Engineer: The surface this antibody Fv covers is an acidic helical face and a neighbouring strand of RP756, an uncharacterized protein from Rickettsia prowazekii.

The target sequence is MPIVTVTLNNKSFQLYCNNGDEEKVLSLADKLNDKIAEIKLSSPTASFDLLLVMASLNAQAEIAILTEKLYKNGFQNNNHEEEKFAETLTTIASYLENLARKMEK

The starting design is VH: QVQLVQSGAEVKKPGSSVKVSCKASGGAFSGYAYSWVRQAPGQGLEYLGWINVSDGDTKYNEKFKGRVTITADKSTSTAYMELSSLRSEDTAVYYCARGHNGSGSYRLSLPYWGQGTMVTVSS VL: DVVMTQSPLSLPVTLGQPASISCRSSQSIVDDKGDNLLYWFQQRPGQSPRRLIYKASTRLSGVPDRFSGSGSGTDFTLKISRVEAEDVGVYYCMQSFNDIATFGQGTKLEIK

Co-folded model of the target and the binder:
């Protein structure tokens, strides 16, 4: 199994991945590192652990936003029950997003 | 979603110098290598060189023999390419590109490109 | 310097038909891990280059599966199984084996 080295907030990590997944892992690490850099601008004294927690919560909020968009764009015409389910997921994501903002203060 | 935003078009006289900037907006700057690539009108891509922002290490294409200098300013998240002793043959679009996260060969794989900067050298 | 040679330089193709682009390096571009340090880029008219294929054969996320790369050592191929109108542009191979990358001359793909 190949090993890729990723760098997050100037700290290096060695990760095992499947053959052919190296570029995918590096691309995900790029996105994560960019998000950490963005968070660090508004929270310059945050520990690396806190930066990772904040970035992880941000990722979960983005998943919830994308899930909401999927329900609005993909199911609006055909399925009221799926629309209500998507609203529930969005409410949970908003709650998690508000927790991430409080941790930044 | 990092964006590489380059400086605007320039018109230069032969024998002068040009310095093109490349700002990493919305993402990390340190820990990456920044490459410069040019494309003359109607021609192919030509690689100029790179800088590793973490340690300041650089490497240049021998064709340019000391005419190119690549630098980085961590405080502004900006990479620069300066080309001196300009000739009409240097008329081209100049691109910056950021390598992947990680070490070794991944720094030259060039997943992220700027919009390009047109440099015109004419009398 | 590693010289990268593409053929053909001009490739007119009928919509829906396959296309094949060859790239040859002047020396082996395989690293000490056995990886072919070859990349394929697409440049649509008026745009910055876009990476399609990583390490000779690995398709990047968001690249249609009609694009495939193959080859090893010095001989590499980019294939498009069914050419679409959006595929018009110039395709470049690039090696990164030494500390300075080099590009092939480019192959202009056109719909005839």

Analyst: Every structure and binding effect here comes from a model, not from an experiment. Numbering runs sequentially along each chain. Binder residues are marked VH or VL, and unmarked residues belong to the target. Each candidate is compared with the template, the best design so far.

Engineer: VH His100 hydrogen-bonds to Glu23 and Asp30, and VL Tyr54 rests against Glu23. What happens with asparagine in place of VH His100 and arginine in place of VL Tyr54?

Analyst: Predicted affinity falls sharply, and no reliable pose emerges. Asparagine may be unable to span the two acids, but the substitutions cannot be judged separately.

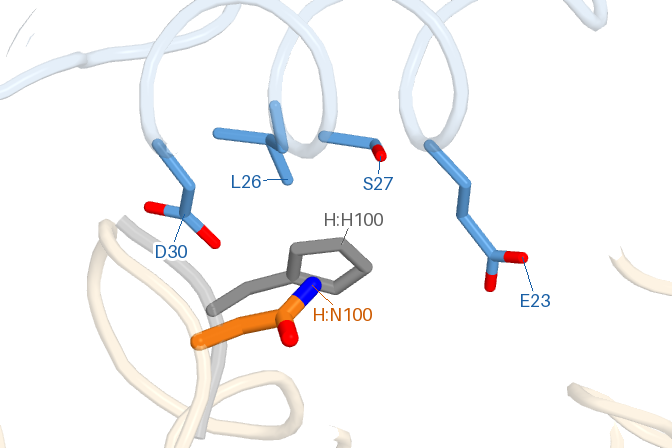
Asparagine in place of VH His100, with the old side chain gray, the new one orange, and target Glu23, Leu26, Ser27 and Asp30 blue. Throughout, dashed lines are the polar contacts of just the one model drawn; the discussion ignores those that don't recur across predictions.

Engineer: And histidine in place of VH Arg98, which forms a salt bridge from CDR-H3 to Asp34?

Analyst: That is predicted to be severely damaging, leaving the binder's placement uncertain. Histidine is shorter and mostly neutral, so it probably cannot sustain the bridge.

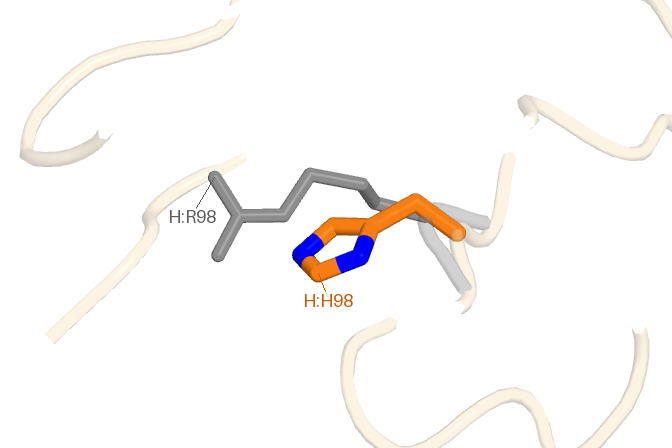
Histidine in place of VH Arg98, with the old binder overlaid on the new pose.

Engineer: Consider tyrosine in place of VH Ala28, valine in place of VH Asn101 and asparagine in place of VH Tyr112.

Analyst: In the template, VH Ala28 contacts Asn33 and Asp34, VH Asn101 contacts Val6, Thr7 and Asp30, and VH Tyr112 hydrogen-bonds to Asp30. Predicted affinity falls steeply. Without a trustworthy pose, the loss cannot be traced to any one substitution.

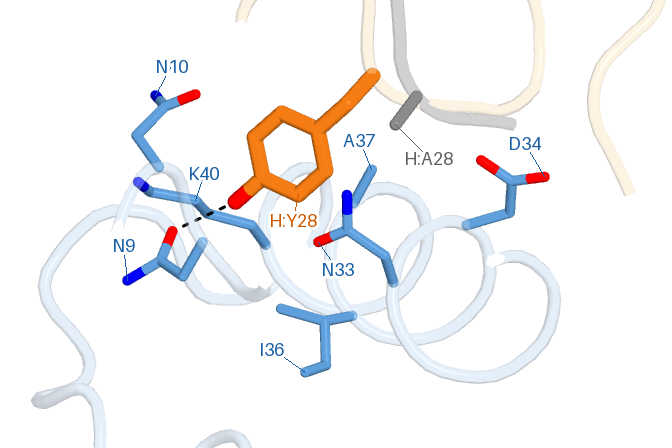
Tyrosine in place of VH Ala28, near target Asn33, Asp34 and Ala37.

Engineer: What about lysine in place of VH Gly27, tyrosine in place of VH Asn101 and histidine in place of VL Leu60?

Analyst: VH Gly27 grazes Asp34 and Ala37, VH Asn101 lies between strand and helix, and VL Leu60 leans on Glu23. The combination is predicted to be very damaging. No dependable pose results; crowding by larger side chains is one possible cause.

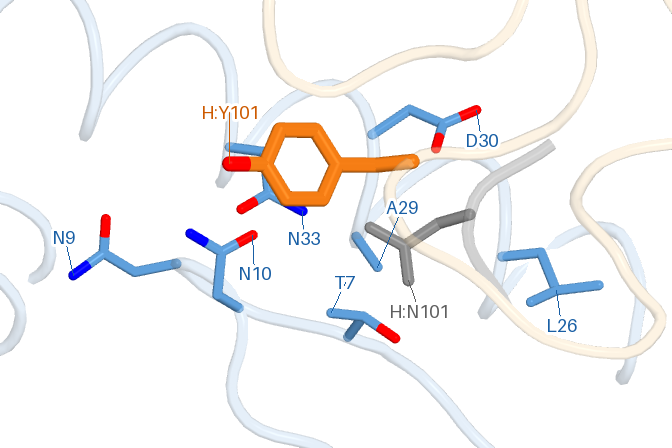
Tyrosine in place of VH Asn101, near target Thr7, Asp30 and Asn33.

Engineer: VH Asn101 hydrogen-bonds to the Thr7 backbone and, through its own backbone, to Asp30. How does histidine in place of VH Asn101 fare?

Analyst: It is predicted to be tolerated, and the template stays. Histidine touches and hydrogen-bonds to Thr7. The VH Tyr112 contacts and the backbone bond with Asp30 disappear, but VH Tyr32 and VH His100 settle against that acid, perhaps compensating.

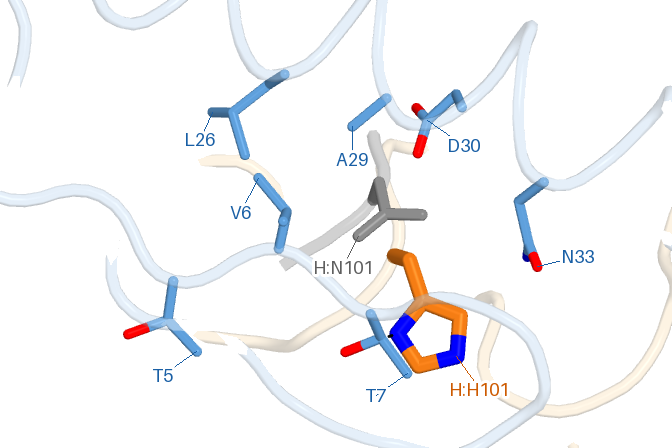
Histidine in place of VH Asn101, near target Val6, Thr7 and Asp30.

Engineer: And phenylalanine in place of VH Asn101, starting from those same contacts?

Analyst: Predicted affinity falls, with no well-defined pose. A ring larger than histidine's, and unable to hydrogen-bond, may fit poorly between strand and helix.

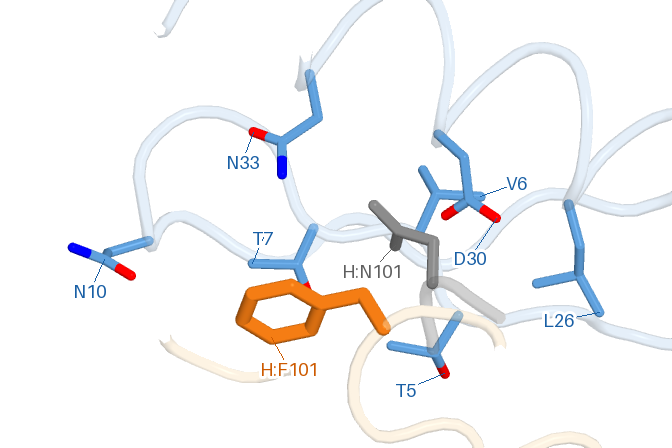
Phenylalanine in place of VH Asn101, near target Thr7, Leu26 and Asp30.

Engineer: Suppose proline in place of VH Asn101 comes with tyrosine in place of VH Arg107, which has no lasting target contact.

Analyst: The pair is predicted to be damaging. Neither new residue holds on to the target, and VH His100 loses Glu23. Proline lacks a backbone amide hydrogen and restricts the loop, a plausible cause, though the tyrosine may contribute.

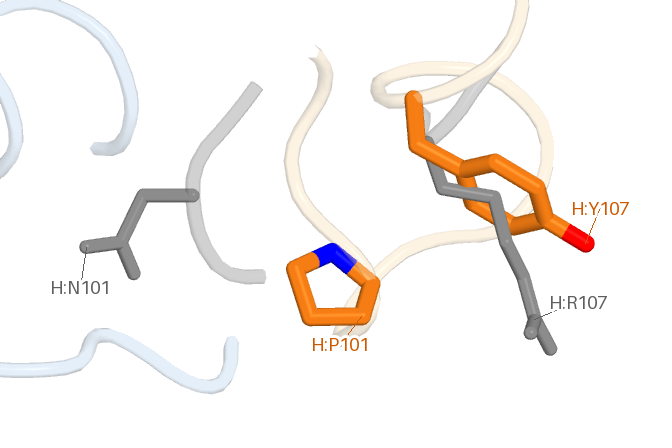
Proline in place of VH Asn101 and tyrosine in place of VH Arg107, with the old binder overlaid on the new pose.

Engineer: Take serine in place of VH Gly31, isoleucine in place of VH Asn101 and isoleucine in place of VL Leu60.

Analyst: The glycine has no stable contact, the asparagine links Thr7 and Asp30, and the leucine touches Glu23. Predicted affinity rises, and this candidate becomes the template. VH Ser31 hydrogen-bonds to Asn33. VH Ile101 keeps the backbone bond to Asp30 while nestling against Thr7, Ala29 and Asn33, and VL Ile60 stays on Glu23. VH Tyr32 also gains a bond to Asp34. The added CDR-H1 bonds may help, but no substitution is isolated here.

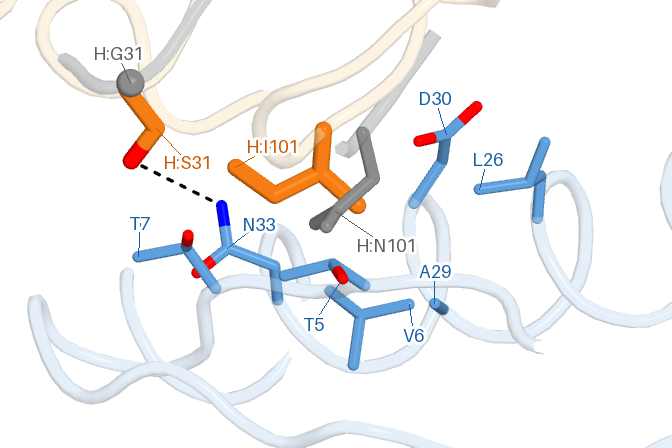
Isoleucine in place of VH Asn101 and serine in place of VH Gly31, near target Thr7, Asp30 and Asn33.

Engineer: What does glutamine in place of VH Ser31 do, given the serine's bond to Asn33?

Analyst: Predicted affinity holds about level, so serine stays. Glutamine also bonds to Asn33, suggesting that either polar side chain serves, although VH Ala28 loses its backbone bond to Asp34.

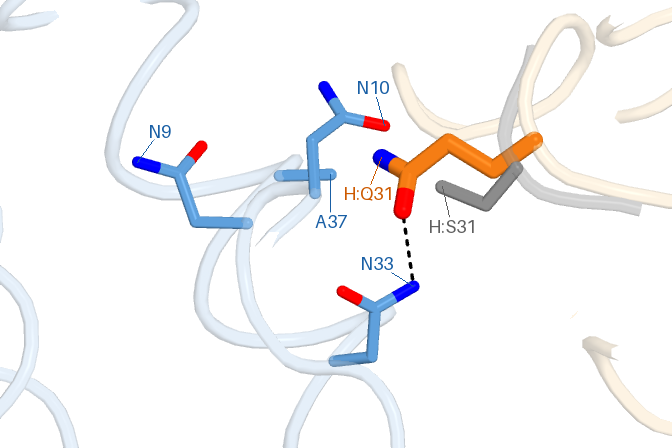
Glutamine in place of VH Ser31, near target Asn10 and Asn33.

Engineer: In CDR-L2, VL Thr58 touches Gly20 and VL Ser61 has no regular partner. What about phenylalanine in place of VL Thr58 with glutamate in place of VL Ser61?

Analyst: Together they are predicted to be strongly advantageous, and both enter the template. The ring covers Asn19 and Gly20, while the glutamate just brushes Lys24. VL Tyr39 gains a hydrogen bond to Glu23, and VL Tyr54 meets Gly20. Fuller coverage of the target loop and attraction to the lysine could both contribute.

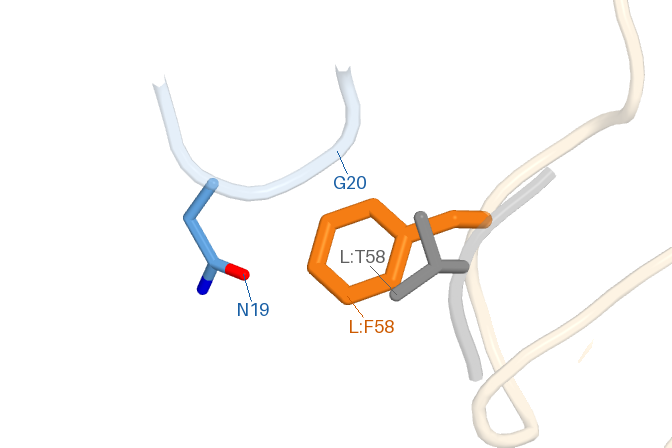
Phenylalanine in place of VL Thr58, near target Asn19 and Gly20.

Engineer: VH Ser109 hydrogen-bonds to Glu23. How does tyrosine in place of VH Ser109 compare?

Analyst: Predicted affinity falls. Tyrosine lies against Glu23 without bonding to it, and VH His100 and VL Tyr39 lose their bonds to that acid too. VL Asp35 also comes near the like-charged Glu22. The bulk probably disrupts a closely fitted polar network.

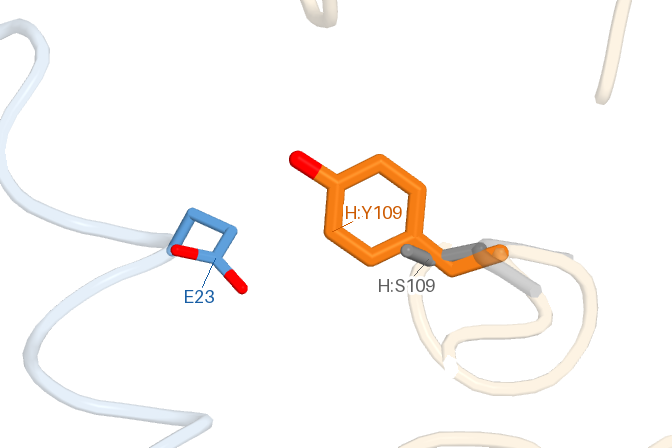
Tyrosine in place of VH Ser109, beside target Glu23.

Engineer: And alanine in place of VH Ile101, which fits against Thr7, Ala29, Asp30 and Asn33?

Analyst: Predicted affinity rises slightly, and alanine is carried forward. The packing goes, but the backbone bonds to Thr7 and Asp30, and VH Tyr32 now touches Asp30. Backbone placement seems to matter more here than filling space.

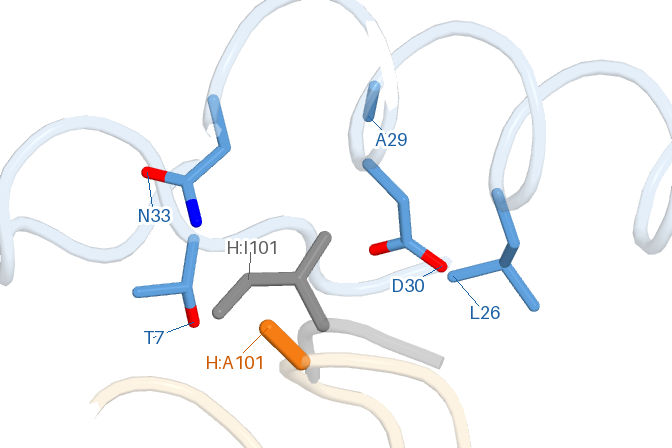
Alanine in place of VH Ile101, near target Thr7, Ala29 and Asp30.

Engineer: What follows from leucine in place of VH Ser31, the hydrogen-bond partner of Asn33?

Analyst: This one is predicted to be damaging. Leucine reaches Asn10 but cannot bond to Asn33, and VH Ala28 loses its backbone bond to Asp34. Glutamine sheds that backbone bond too at no evident cost, so the missing Asn33 bond is the likelier cause.

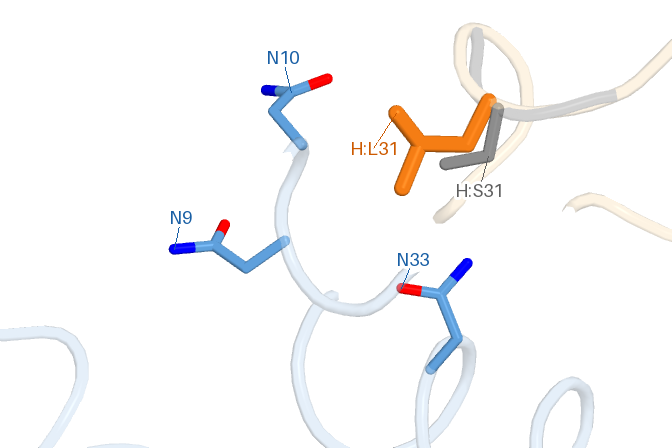
Leucine in place of VH Ser31, near target Asn9, Asn10 and Asn33.

Engineer: VL Ser96, in CDR-L3, has no persistent target contact. What about isoleucine in place of VL Ser96?

Analyst: It is predicted to be slightly advantageous and joins the template. Isoleucine makes no consistent contact either, though VH His100 gains packing against Glu23. Any effect is presumably indirect, and the contacts do not really explain it.

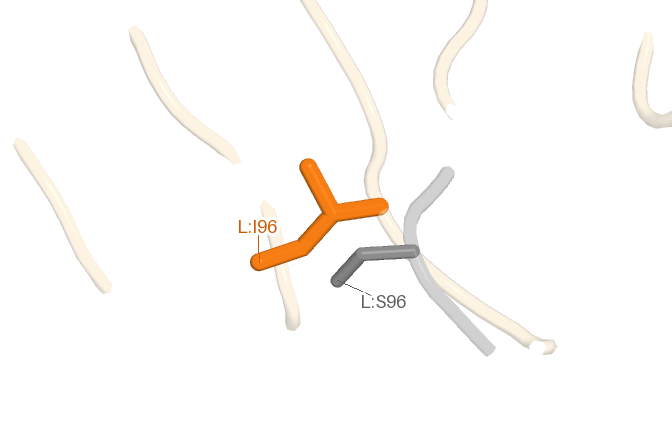
Isoleucine in place of VL Ser96.

Engineer: VH Ala28 bonds to Asp34 through its backbone. What happens with lysine in place of VH Ala28?

Analyst: Predicted affinity falls a little. Lysine keeps that bond, adds one to Asn10 and touches Ala37, while VH His100 loses its packing on Glu23. The added contacts bring no net benefit, for reasons that remain unclear.

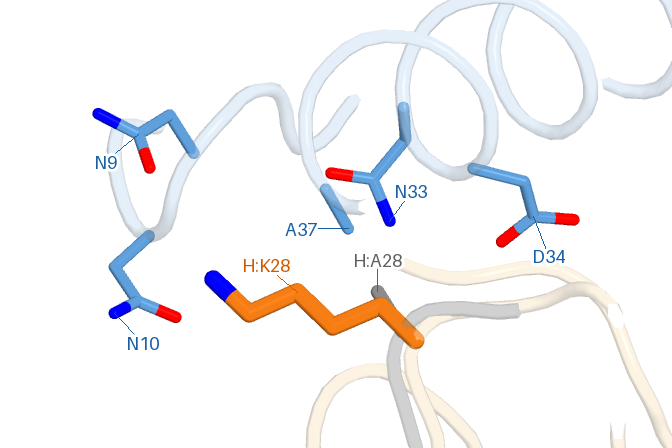
Lysine in place of VH Ala28, near target Asn10, Asp34 and Ala37.

Engineer: And valine in place of VL Phe58, which lies over Asn19 and Gly20?

Analyst: Valine is predicted to be tolerated, with phenylalanine staying in the template. It touches only Gly20, and VL Tyr54 loses contacts with Gly20 and Asp21. The earlier large gain therefore seems not to require an aromatic ring.

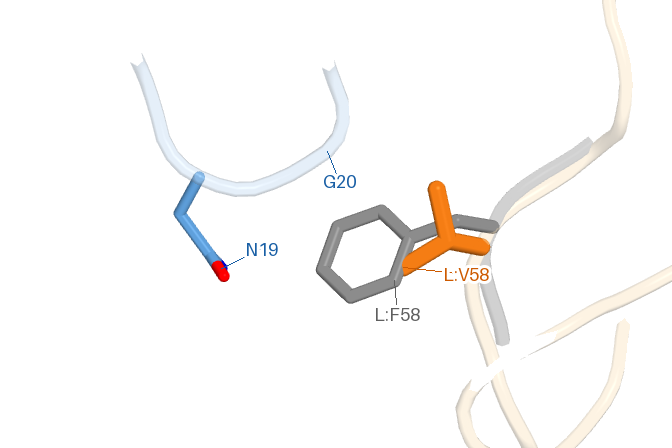
Valine in place of VL Phe58, near target Asn19 and Gly20.

Engineer: VH Ala101 holds Asp30 through its backbone. How does asparagine in place of VH Ala101, restoring the starting residue, compare?

Analyst: Predicted affinity is essentially unchanged, and alanine remains. Asparagine keeps the backbone bond and adds side-chain bonds to Asp30 and the Thr7 backbone. These may only repay the cost of stripping water from its amide. The result also suggests that the isoleucine once here is not the main source of its candidate's gain.

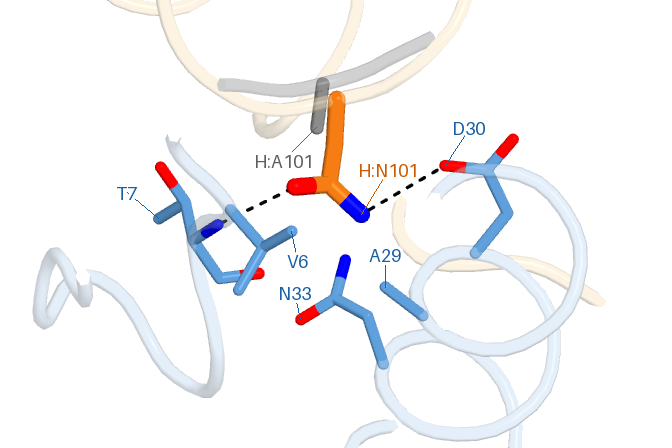
Asparagine in place of VH Ala101, near target Thr7 and Asp30.

Engineer: What about asparagine in place of VH Ala28, with its backbone bond to Asp34?

Analyst: That is predicted to be tolerated, without displacing the template. The bond persists and asparagine touches Ala37. As with lysine, a longer side chain appears to offer no advantage.

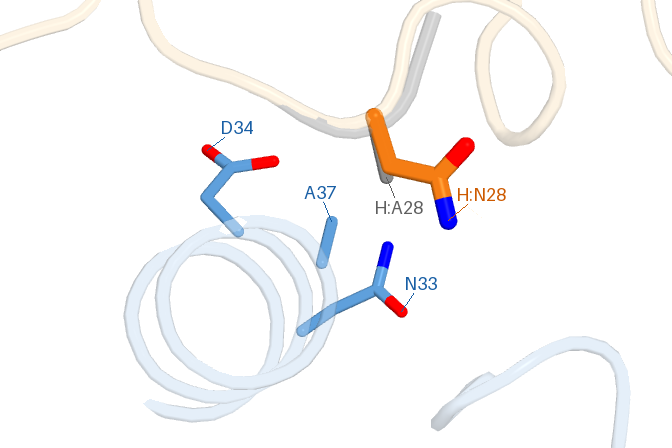
Asparagine in place of VH Ala28, near target Asn33, Asp34 and Ala37.

Engineer: VH Tyr106 lies across Glu22, Glu23 and Leu26. How does methionine in place of VH Tyr106 fare?

Analyst: Predicted affinity barely moves, and tyrosine stays. Methionine covers the same residues, so the position probably needs a packing surface more than a ring or hydroxyl.

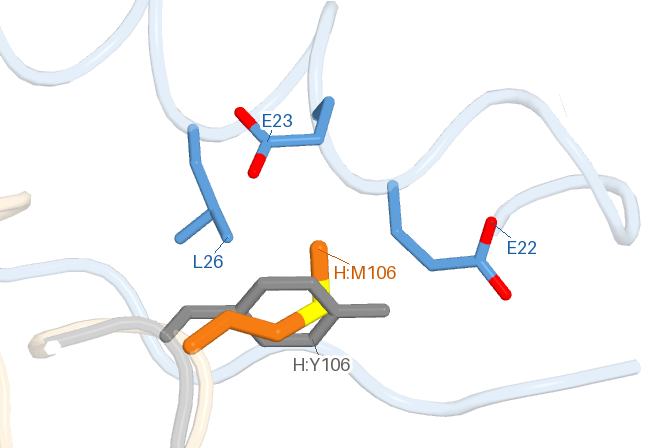
Methionine in place of VH Tyr106, near target Glu22, Glu23 and Leu26.

Engineer: Which design comes out best overall?

Analyst: The template carrying VH Ser31, VH Ala101, VL Phe58, VL Ile60, VL Glu61 and VL Ile96. Its predicted affinity is far above the start's, and its interface is modelled with confidence.

Its sequence is VH: QVQLVQSGAEVKKPGSSVKVSCKASGGAFSSYAYSWVRQAPGQGLEYLGWINVSDGDTKYNEKFKGRVTITADKSTSTAYMELSSLRSEDTAVYYCARGHAGSGSYRLSLPYWGQGTMVTVSS VL: DVVMTQSPLSLPVTLGQPASISCRSSQSIVDDKGDNLLYWFQQRPGQSPRRLIYKASFRIEGVPDRFSGSGSGTDFTLKISRVEAEDVGVYYCMQIFNDIATFGQGTKLEIK

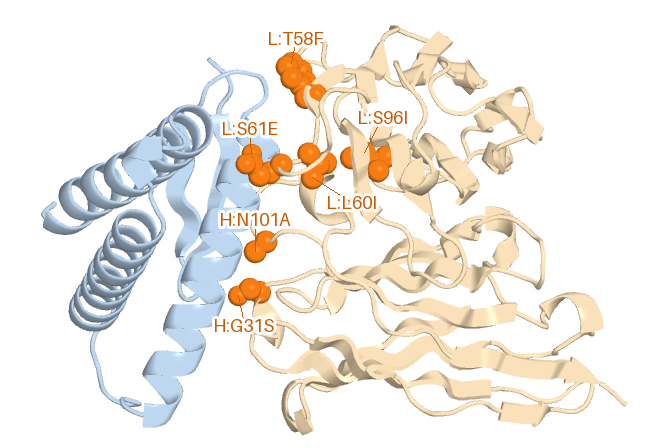
The whole final complex, with the target pale blue, the binder pale orange and side chains that differ from the start as orange spheres.

Engineer: So what does this target want from a binder?

Analyst: The predictions favor positive charges and hydrogen-bond donors facing the helix's acids. VH Arg98 pairs with Asp34, VH His100 spans Glu23 and Asp30, and VH Tyr32 bonds to Asn33 and Asp34. VH Ser109, VL Tyr39 and VL Arg51 surround Glu23, while VL Tyr54 and VL Lys55 engage Glu22. Among these, only VH Arg98 and VH Ser109 have support from single substitutions.

Around that core, they favor a polar side chain at VH 31 for Asn33, and a modest one at VH 101 that leaves the backbone free to bond. Alanine suffices at VH 28, and tyrosine or methionine serves at VH 106. Phenylalanine or valine suits VL 58 alongside VL Glu61, and isoleucine at VL 96 adds a little.

They weigh against giving up the Asp34 salt bridge, crowding Glu23 from VH 109, and placing leucine at VH 31 or phenylalanine, and probably proline, at VH 101.